User: How can a nanobody grip a surface that is mostly greasy but dotted with charges and amides? The target is a PB1 domain-containing protein from Rotaria, and the binder is a nanobody. Structures and binding effects alike are computed here; nothing has been measured. Numbering runs sequentially along each chain.

Target sequence: MANQLDVLATIEANLQQAIQRKKPQEQIKTLKFEFDGQIRACCLSKSFTYSDLLQCIKKLFGHRILLSIDLIQCLFSRDNILRLSITNDEDLNKVLAISEINGSNKLNFLLIRKKSHIILLHLYC

Starting binder sequence: EVQLVESGGGLVQPGGSLRLSCAASDYTSSILATGWYRQAPGKGREFVAAIDFNGKTYYADSVKGRFTISRDNSKNTVYLQMNSLRAEDTAVYYCAALLVDDFTRRYWGQGTQVTVSS

In silico complex, binder last:
Amino acid sequence: MANQLDVLATIEANLQQAIQRKKPQEQIKTLKFEFDGQIRACCLSKSFTYSDLLQCIKKLFGHRILLSIDLIQCLFSRDNILRLSITNDEDLNKVLAISEINGSNKLNFLLIRKKSHIILLHLYC
Amino acid sequence: EVQLVESGGGLVQPGGSLRLSCAASDYTSSILATGWYRQAPGKGREFVAAIDFNGKTYYADSVKGRFTISRDNSKNTVYLQMNSLRAEDTAVYYCAALLVDDFTRRYWGQGTQVTVSS
């Protein structure tokens, strides 16, 4: 039973455990999204999928919003020390695991607009 | 891939102070936590202190009140301020990091020697 303290090993183990738990007793998560300075929110259960995340974004910002987004990032602090880009369920599961060990019921997402490549073409013409 | 470089080790008298630095370069993935570990001759590597992405700090009982871990995010550097040093603090000090992209792998620096001797 006596364990040598190893804090990084503890953090790793807690995250692995959180990822493997798929159906805990669910608290609802508040998801806040920022796109071009507009903030909108929805609520989902803790066990939502990447597809559910995209559907929520479409409900909040309109059917065609995903054509305008280059990148979805989850932000875990106001100073943006920890950011995680989300492109699939694996990325999302890491976000959910980190949120669980923090005990947070809120997730903050930044939706990053695609840059126009038309501007770059004019620079070369 | 992240590279960790420790600095600030040296020879110091008992009761003295040193500040270790762990600078991260090639910082393409967010760091979940940075820790300091030490290994004295003939002994296993032991935990000293850590700071996580929320800024929460953790200390081994043997260093509480004497060592302080801190982080300067503008320089991607974590510091270990070591005060009231004792002979038993003599060791090679290593920094280690967990990255969010692959938190099952711990990244290590090469170590810096701290020697506390009269």

What does the site look like?

Expert: Target helix residues V7, L8, I11, L15 and I19 form a greasy stripe, and I98 and I101 on a second helix add to it. Strand residue L84 and its neighbour L82 offer more grease. Among them sit target D6 and E12 (negative), K94 (positive) and N102 (an amide). A binder must cover the grease without stranding the polar groups. In the starting template, binder L98 and F103 in CDR3 cover the first helix, R106 forms a salt bridge with target D6, and N54 in CDR2 hydrogen-bonds to target N102.

User: The first trial is N54Y in CDR2 with L98W in CDR3. Do larger aromatics help?

Expert: The pair is predicted to diminish binding greatly, so the template stays. Binder N54 had its hydrogen bond to target N102, and L98 packed against target L8, I11 and E12. The new pose is too uncertain to read contacts from. Perhaps tryptophan is too bulky for the space leucine filled, but the two effects can't be separated.

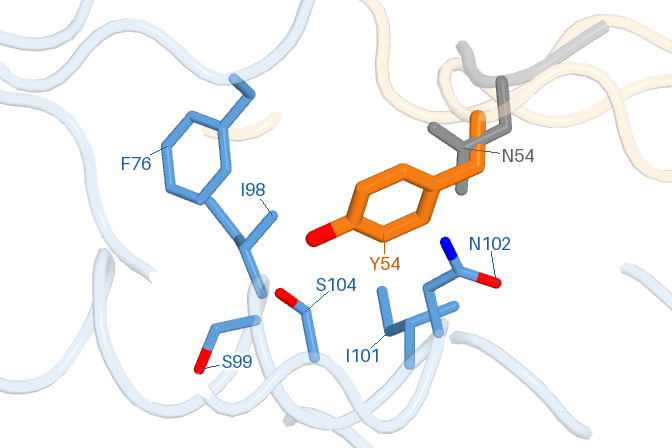
Close-up of N54Y, with the old side chain gray, the new one orange and target residues, including F76, I98 and N102, blue. Only one of the repeated predictions is pictured each time, with dashes for its possible hydrogen bonds; only those that persist from model to model count as bonds in the text.

User: What about N54D, a near match in size, with Y58L, also in CDR2?

Expert: Predicted binding is weaker, and the template is kept. D54 loses the hydrogen bond and only grazes target N102, while L58 still packs on target V7 as Y58 did. The lost hydrogen bond is a likely contributor, though the trial doesn't isolate it.

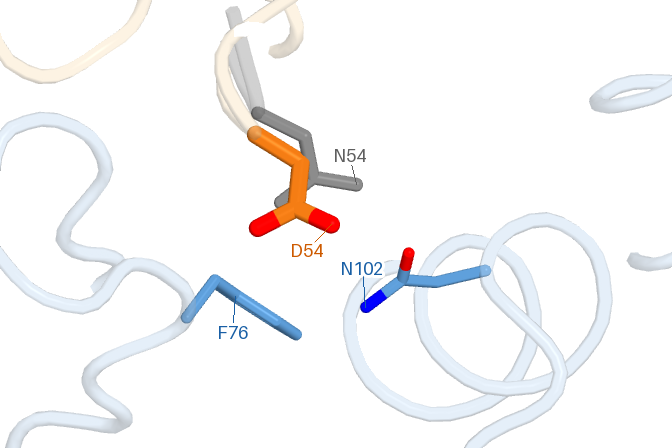
Close-up of N54D near target F76 and N102.

User: Next, S30N in CDR1 with D102T in CDR3. S30 packs on target L82 and hydrogen-bonds to the backbone of R83; D102 has no steady contact.

Expert: This pair is predicted to be beneficial, and both substitutions enter the template. The contacts are mixed. N30 touches target I81, L82 and L84 only lightly, but neighbouring S29 gains a backbone-to-backbone hydrogen bond with target R83. The backbone of T102 now bonds to target K94, while F103 loses its packing on L15, Q16 and I19. The contacts don't settle which change helps.

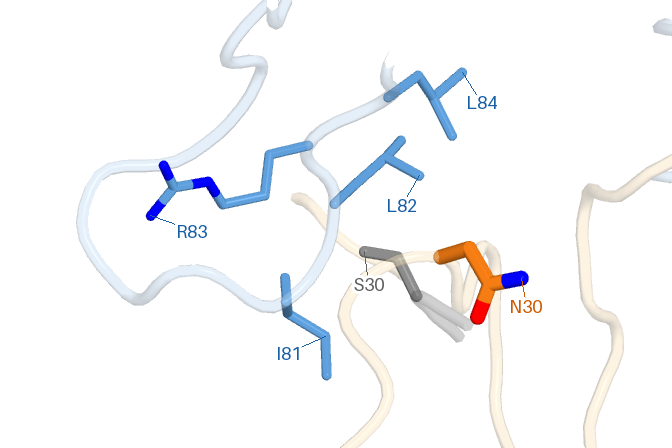
Close-up of S30N near target I81, L82, R83 and L84.

User: With that template, how do S29T and G35P fare, both in CDR1?

Expert: They are predicted to destabilize the complex severely, so neither is kept. S29 had its backbone bond to target R83, and G35 lay lightly against target L8. No reliable new pose emerges. Proline restricts the backbone, which may disturb the loop, but S29T could also contribute.

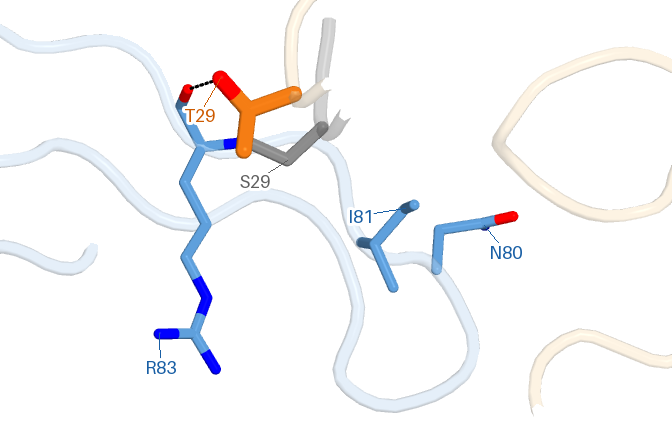
Close-up of S29T near target N80, I81 and R83.

User: Now G35R in CDR1, with D52R and Y58H in CDR2. Could added positive charge pay off?

Expert: Affinity is expected to fall sharply, and the template is unchanged. Before the change, G35 only brushed target L8, D52 had no steady contact and Y58 packed on target V7. The new placement can't be trusted in detail. Large charged arginines probably suit the greasy stripe poorly, though the three effects are entangled.

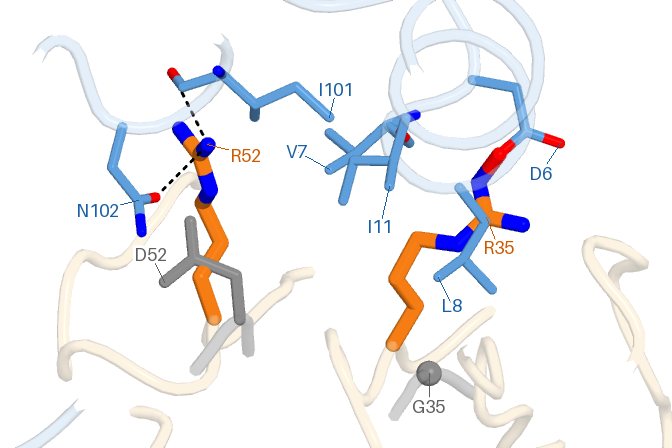
Close-up of G35R and D52R near target D6, V7, L8, I11, I101 and N102.

User: Does N54F do better than the earlier changes there, if T102D comes with it?

Expert: The combination is predicted to be deleterious, and the template holds. F54 packs on target F76, R78 and N102, but the hydrogen bond to N102 is gone. D102 also loses the backbone bond to target K94. F103 regains packing on L15 and Q16, yet the lost polar contacts may outweigh these gains.

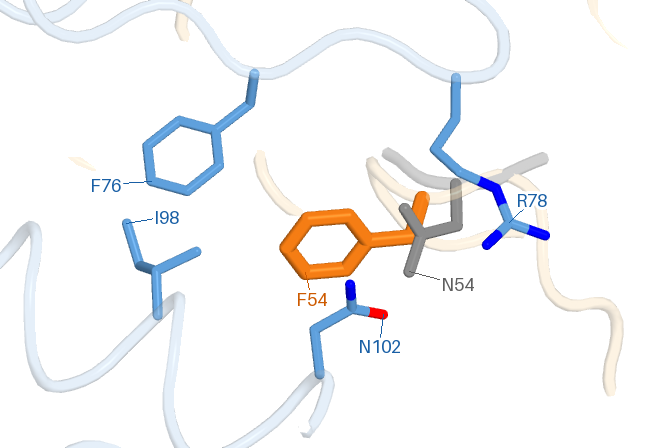
Close-up of N54F near target F76, R78, I98 and N102.

User: Next come L32T and A33P in CDR1, with R106K in CDR3. Lysine at least keeps the positive charge.

Expert: Predicted binding is far weaker, and all three are dropped. In the template, L32 packs on target I98, A33 on L8, and R106 pairs with D6 while packing on L8 and A9. The new contacts can't be resolved. Replacing greasy L32 with polar threonine is one plausible cost, but the trial can't single it out.

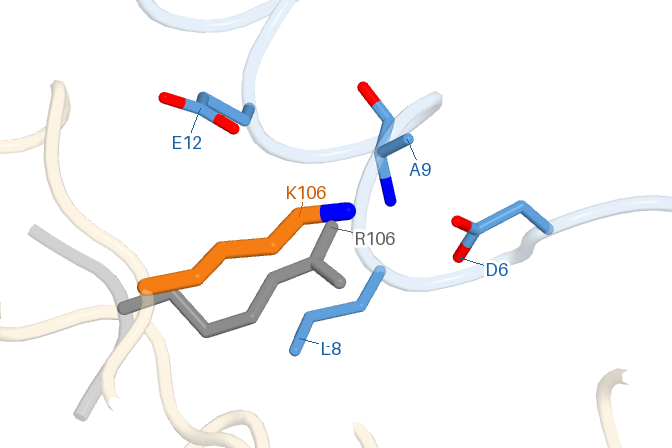
Close-up of R106K near target D6, L8, A9 and E12.

User: What if N30 goes back to serine, with A96L in CDR3?

Expert: The change is predicted to weaken binding, so N30 and A96 remain. S30 still makes only light contact, now with target I81, L82 and R83. L96 packs on target L8, and T104 gains hydrogen bonds to E12 and Q16. Against that, A50 leaves V7 and R106 leaves L8. The contacts don't clearly explain the result.

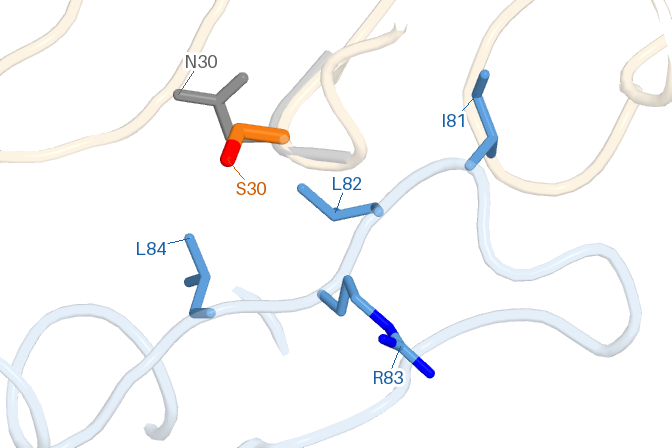
Close-up of N30S near target I81, L82, R83 and L84.

User: And T34V in CDR1 with L98G in CDR3?

Expert: A large loss of affinity is predicted, and the template stands. V34 brushes target L8 just as T34 did. G98, however, merely grazes L8 and E12, where L98 packed on L8, I11 and E12. Glycine has no side chain to cover that grease, a likely reason for at least part of the drop.

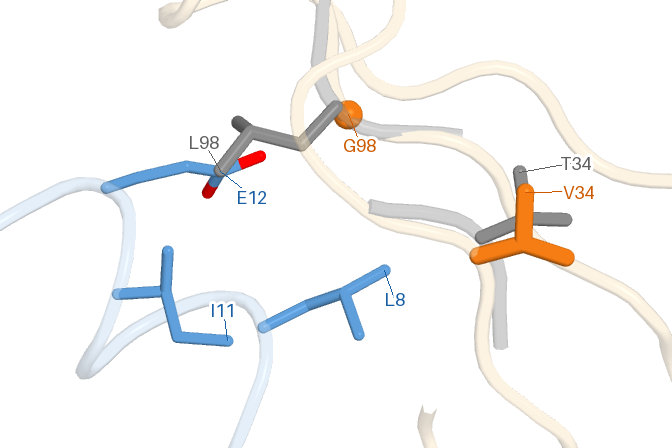
Close-up of L98G and T34V near target L8, I11 and E12.

User: Does adding L99G in CDR3 rescue N54F plus T102D?

Expert: No: the trio is predicted to be strongly deleterious, and the template doesn't change. F54 packs on target F76, I98 and N102, but its predecessor's hydrogen bond is lost, as is the one from the backbone at 102 to K94. Neither L99 nor G99 steadily touches the target. The missing hydrogen bonds may again matter; glycine's share is unclear.

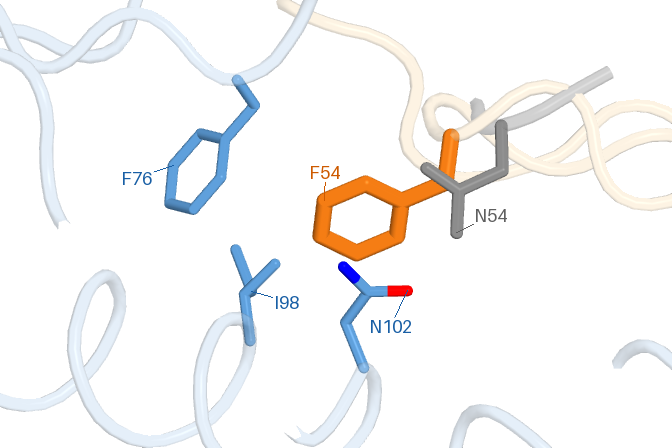
Close-up of N54F near target F76, I98 and N102.

User: Try N54F with different partners: T34F in CDR1 and D52I in CDR2.

Expert: Predicted binding is weaker again, so the template is retained. I52 does gain packing on target I11, and F54 packs on N102, but without the hydrogen bond N54 made. F34 only brushes L8, like T34. That lost bond may outweigh the new greasy contact, though F34 could also be at fault.

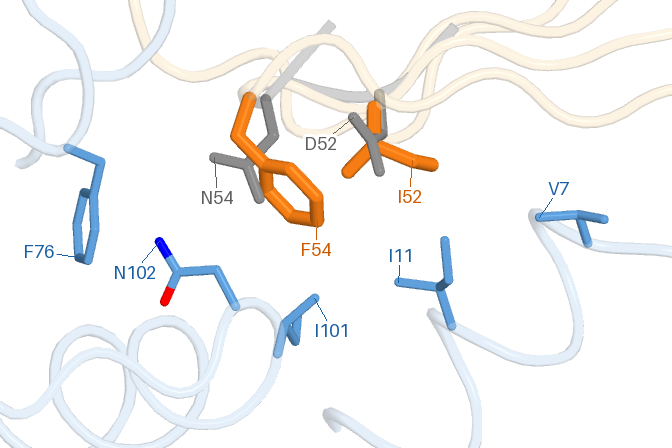
Close-up of N54F and D52I near target V7, I11, F76, I101 and N102.

User: Now A33M in CDR1, D52W in CDR2 and R106N in CDR3. The last removes the partner of target D6.

Expert: The trio is predicted to boost binding, and all three join the template. M33 packs on target V7, L8 and I11, where A33 reached only L8. W52 packs on I11 and I101 and hydrogen-bonds to N102, where D52 had no steady contact. N106 loses the salt bridge and touches nothing steadily. The broader greasy cover probably compensates, but no single substitution can claim the gain.

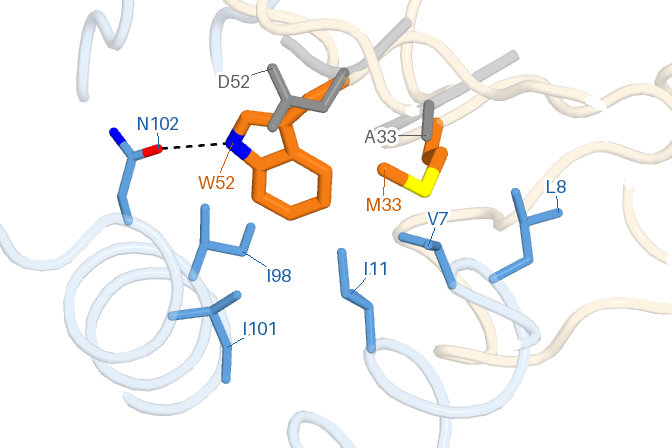
Close-up of A33M and D52W near target V7, L8, I11, I98, I101 and N102.

User: Could a branched side chain replace the new methionine? The trial is M33I with Y58E.

Expert: The pair is predicted to destabilize the complex badly, and M33 and Y58 stay. I33 keeps target L8 and I11 but loses V7. E58 still packs on V7, while W52 loses its hydrogen bond to N102. A negative charge beside greasy V7 is a plausible liability, but M33I may share the blame.

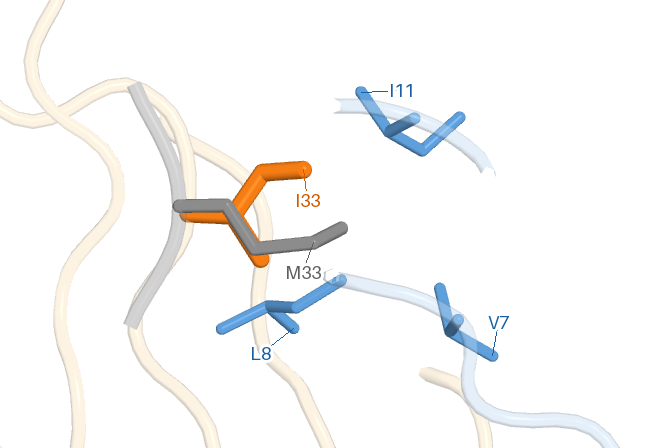
Close-up of M33I near target V7, L8 and I11.

User: What do T34W in CDR1 and T104M in CDR3 do?

Expert: Affinity is expected to drop steeply, and the template is kept. Both new side chains touch the target as lightly as the threonines did: W34 at L8, M104 at E12 and Q16. Elsewhere, Y37 leaves L8, F103 leaves A97, and the backbone of T102 loses its bond to Q16. These losses don't fully account for so large a fall.

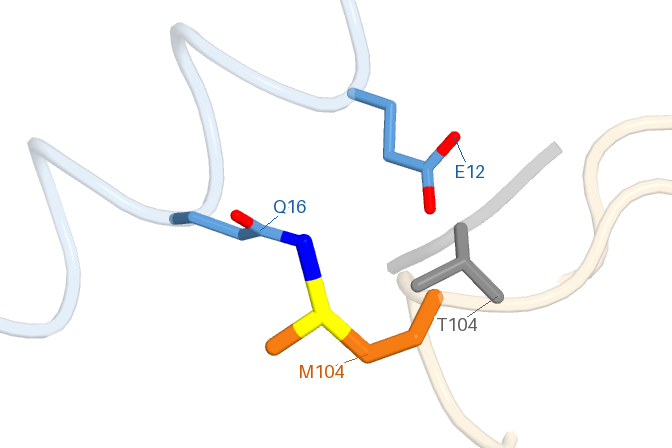
Close-up of T104M near target E12 and Q16.

User: Then S29V in CDR1 with L99G in CDR3. S29 now barely reaches target I81, and L99 has no steady contact.

Expert: Predicted binding is stronger, and both substitutions are carried forward. Neither V29 nor G99 steadily touches the target. A50 gains packing on L8 and T104 on E12, but these small shifts don't really explain the benefit, nor show which substitution matters.

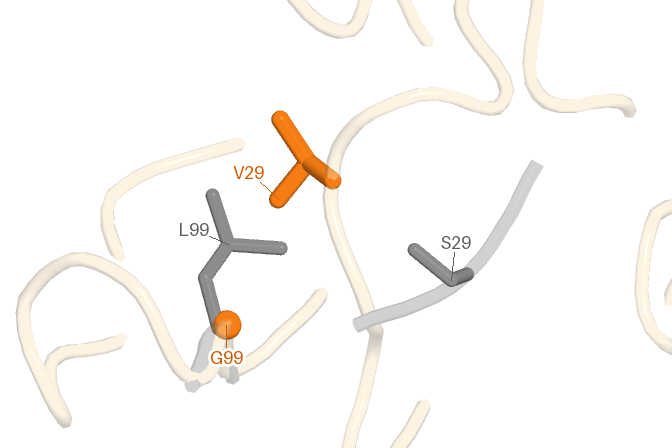
S29V and L99G, with the old binder laid onto the new pose; no target residue is close enough to be drawn.

User: Can CDR2 be tuned with A50I and F53Y?

Expert: The pair is predicted to reduce binding greatly, so A50 and F53 remain. I50 packs on target V7 as well as L8, and Y53 gains a hydrogen bond to N102 and a backbone one to N80. But Y53 gives up F76 and I98, M33 leaves V7, F47 leaves L8 and L98 leaves I11. The lost greasy packing probably costs more than the new polar contacts return.

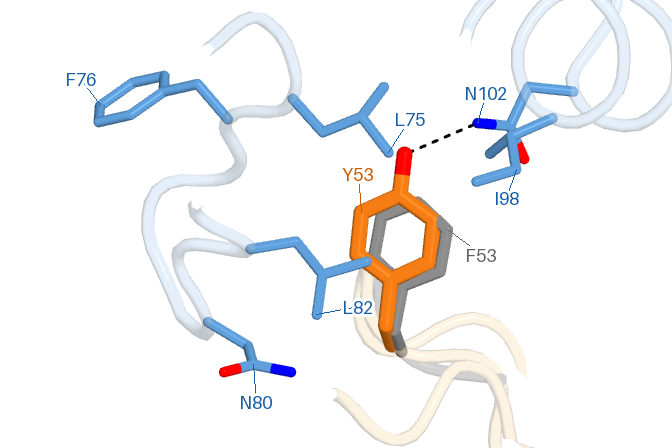
Close-up of F53Y near target L75, F76, N80, L82, I98 and N102.

User: Finally, M33A, W52L and T102D. Are the larger side chains still needed?

Expert: Together these are predicted to be highly deleterious, and the template survives. A33 packs only on target L8. L52 keeps I11 but loses I101 and the hydrogen bond to N102. D102 only grazes Q16, without the backbone bond T102 made. Lost greasy surface is a likely cause, though the three aren't tested apart.

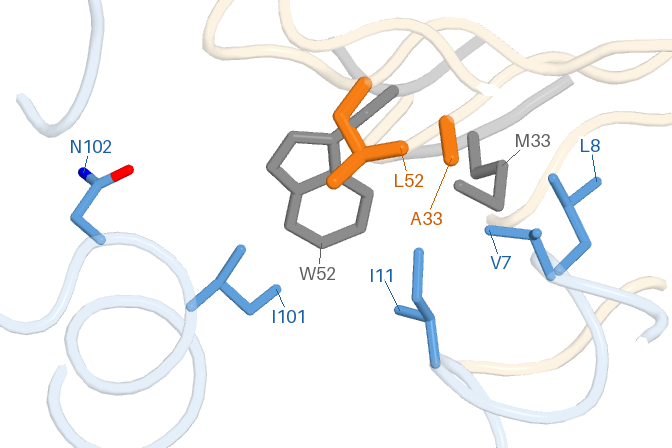
Close-up of W52L and M33A near target V7, L8, I11, I101 and N102.

User: So which design leads, and how does it sit?

Expert: The template from the S29V and L99G trial is the overall best, with much stronger predicted binding than the start. It carries S29V, S30N, A33M, D52W, L99G, D102T and R106N. In its confident modelled pose, binder R105 forms salt bridges with target D6 and E12.

Final binder sequence: EVQLVESGGGLVQPGGSLRLSCAASDYTVNILMTGWYRQAPGKGREFVAAIWFNGKTYYADSVKGRFTISRDNSKNTVYLQMNSLRAEDTAVYYCAALGVDTFTRNYWGQGTQVTVSS

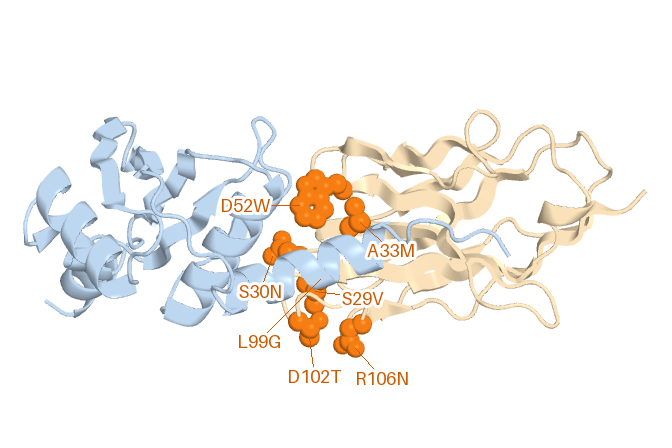
The whole final complex, target pale blue and binder pale orange, with side chains that differ from the start as orange spheres.

User: What does this target want from a binder?

Expert: The predictions favor broad greasy cover with a few well-placed polar contacts. At binder 33, methionine spans target V7, L8 and I11; alanine, isoleucine and proline all appear in weaker combinations. At 52, tryptophan covers I11 and I101 and bonds to N102, whereas arginine, isoleucine and leucine come with losses. Leucine at 98 and phenylalanine at 53 and 103 supply more greasy contact. Replacing L98 with tryptophan or glycine, or F53 with tyrosine, accompanies large losses.

Polar needs are narrower. R105 answers target D6 and E12, while R106 proves dispensable in one successful combination. Keeping N54 is the safer choice, since tyrosine, aspartate and phenylalanine there all accompany weaker predictions. T102 is favored over aspartate, and its backbone bonds to target Q16.

It also seems wise to keep Y58 against V7, leave T34 and G35 alone, and avoid putting charge against the greasy stripe. Most of these lessons come from substitutions made together, so they are leanings, not proof about any single residue.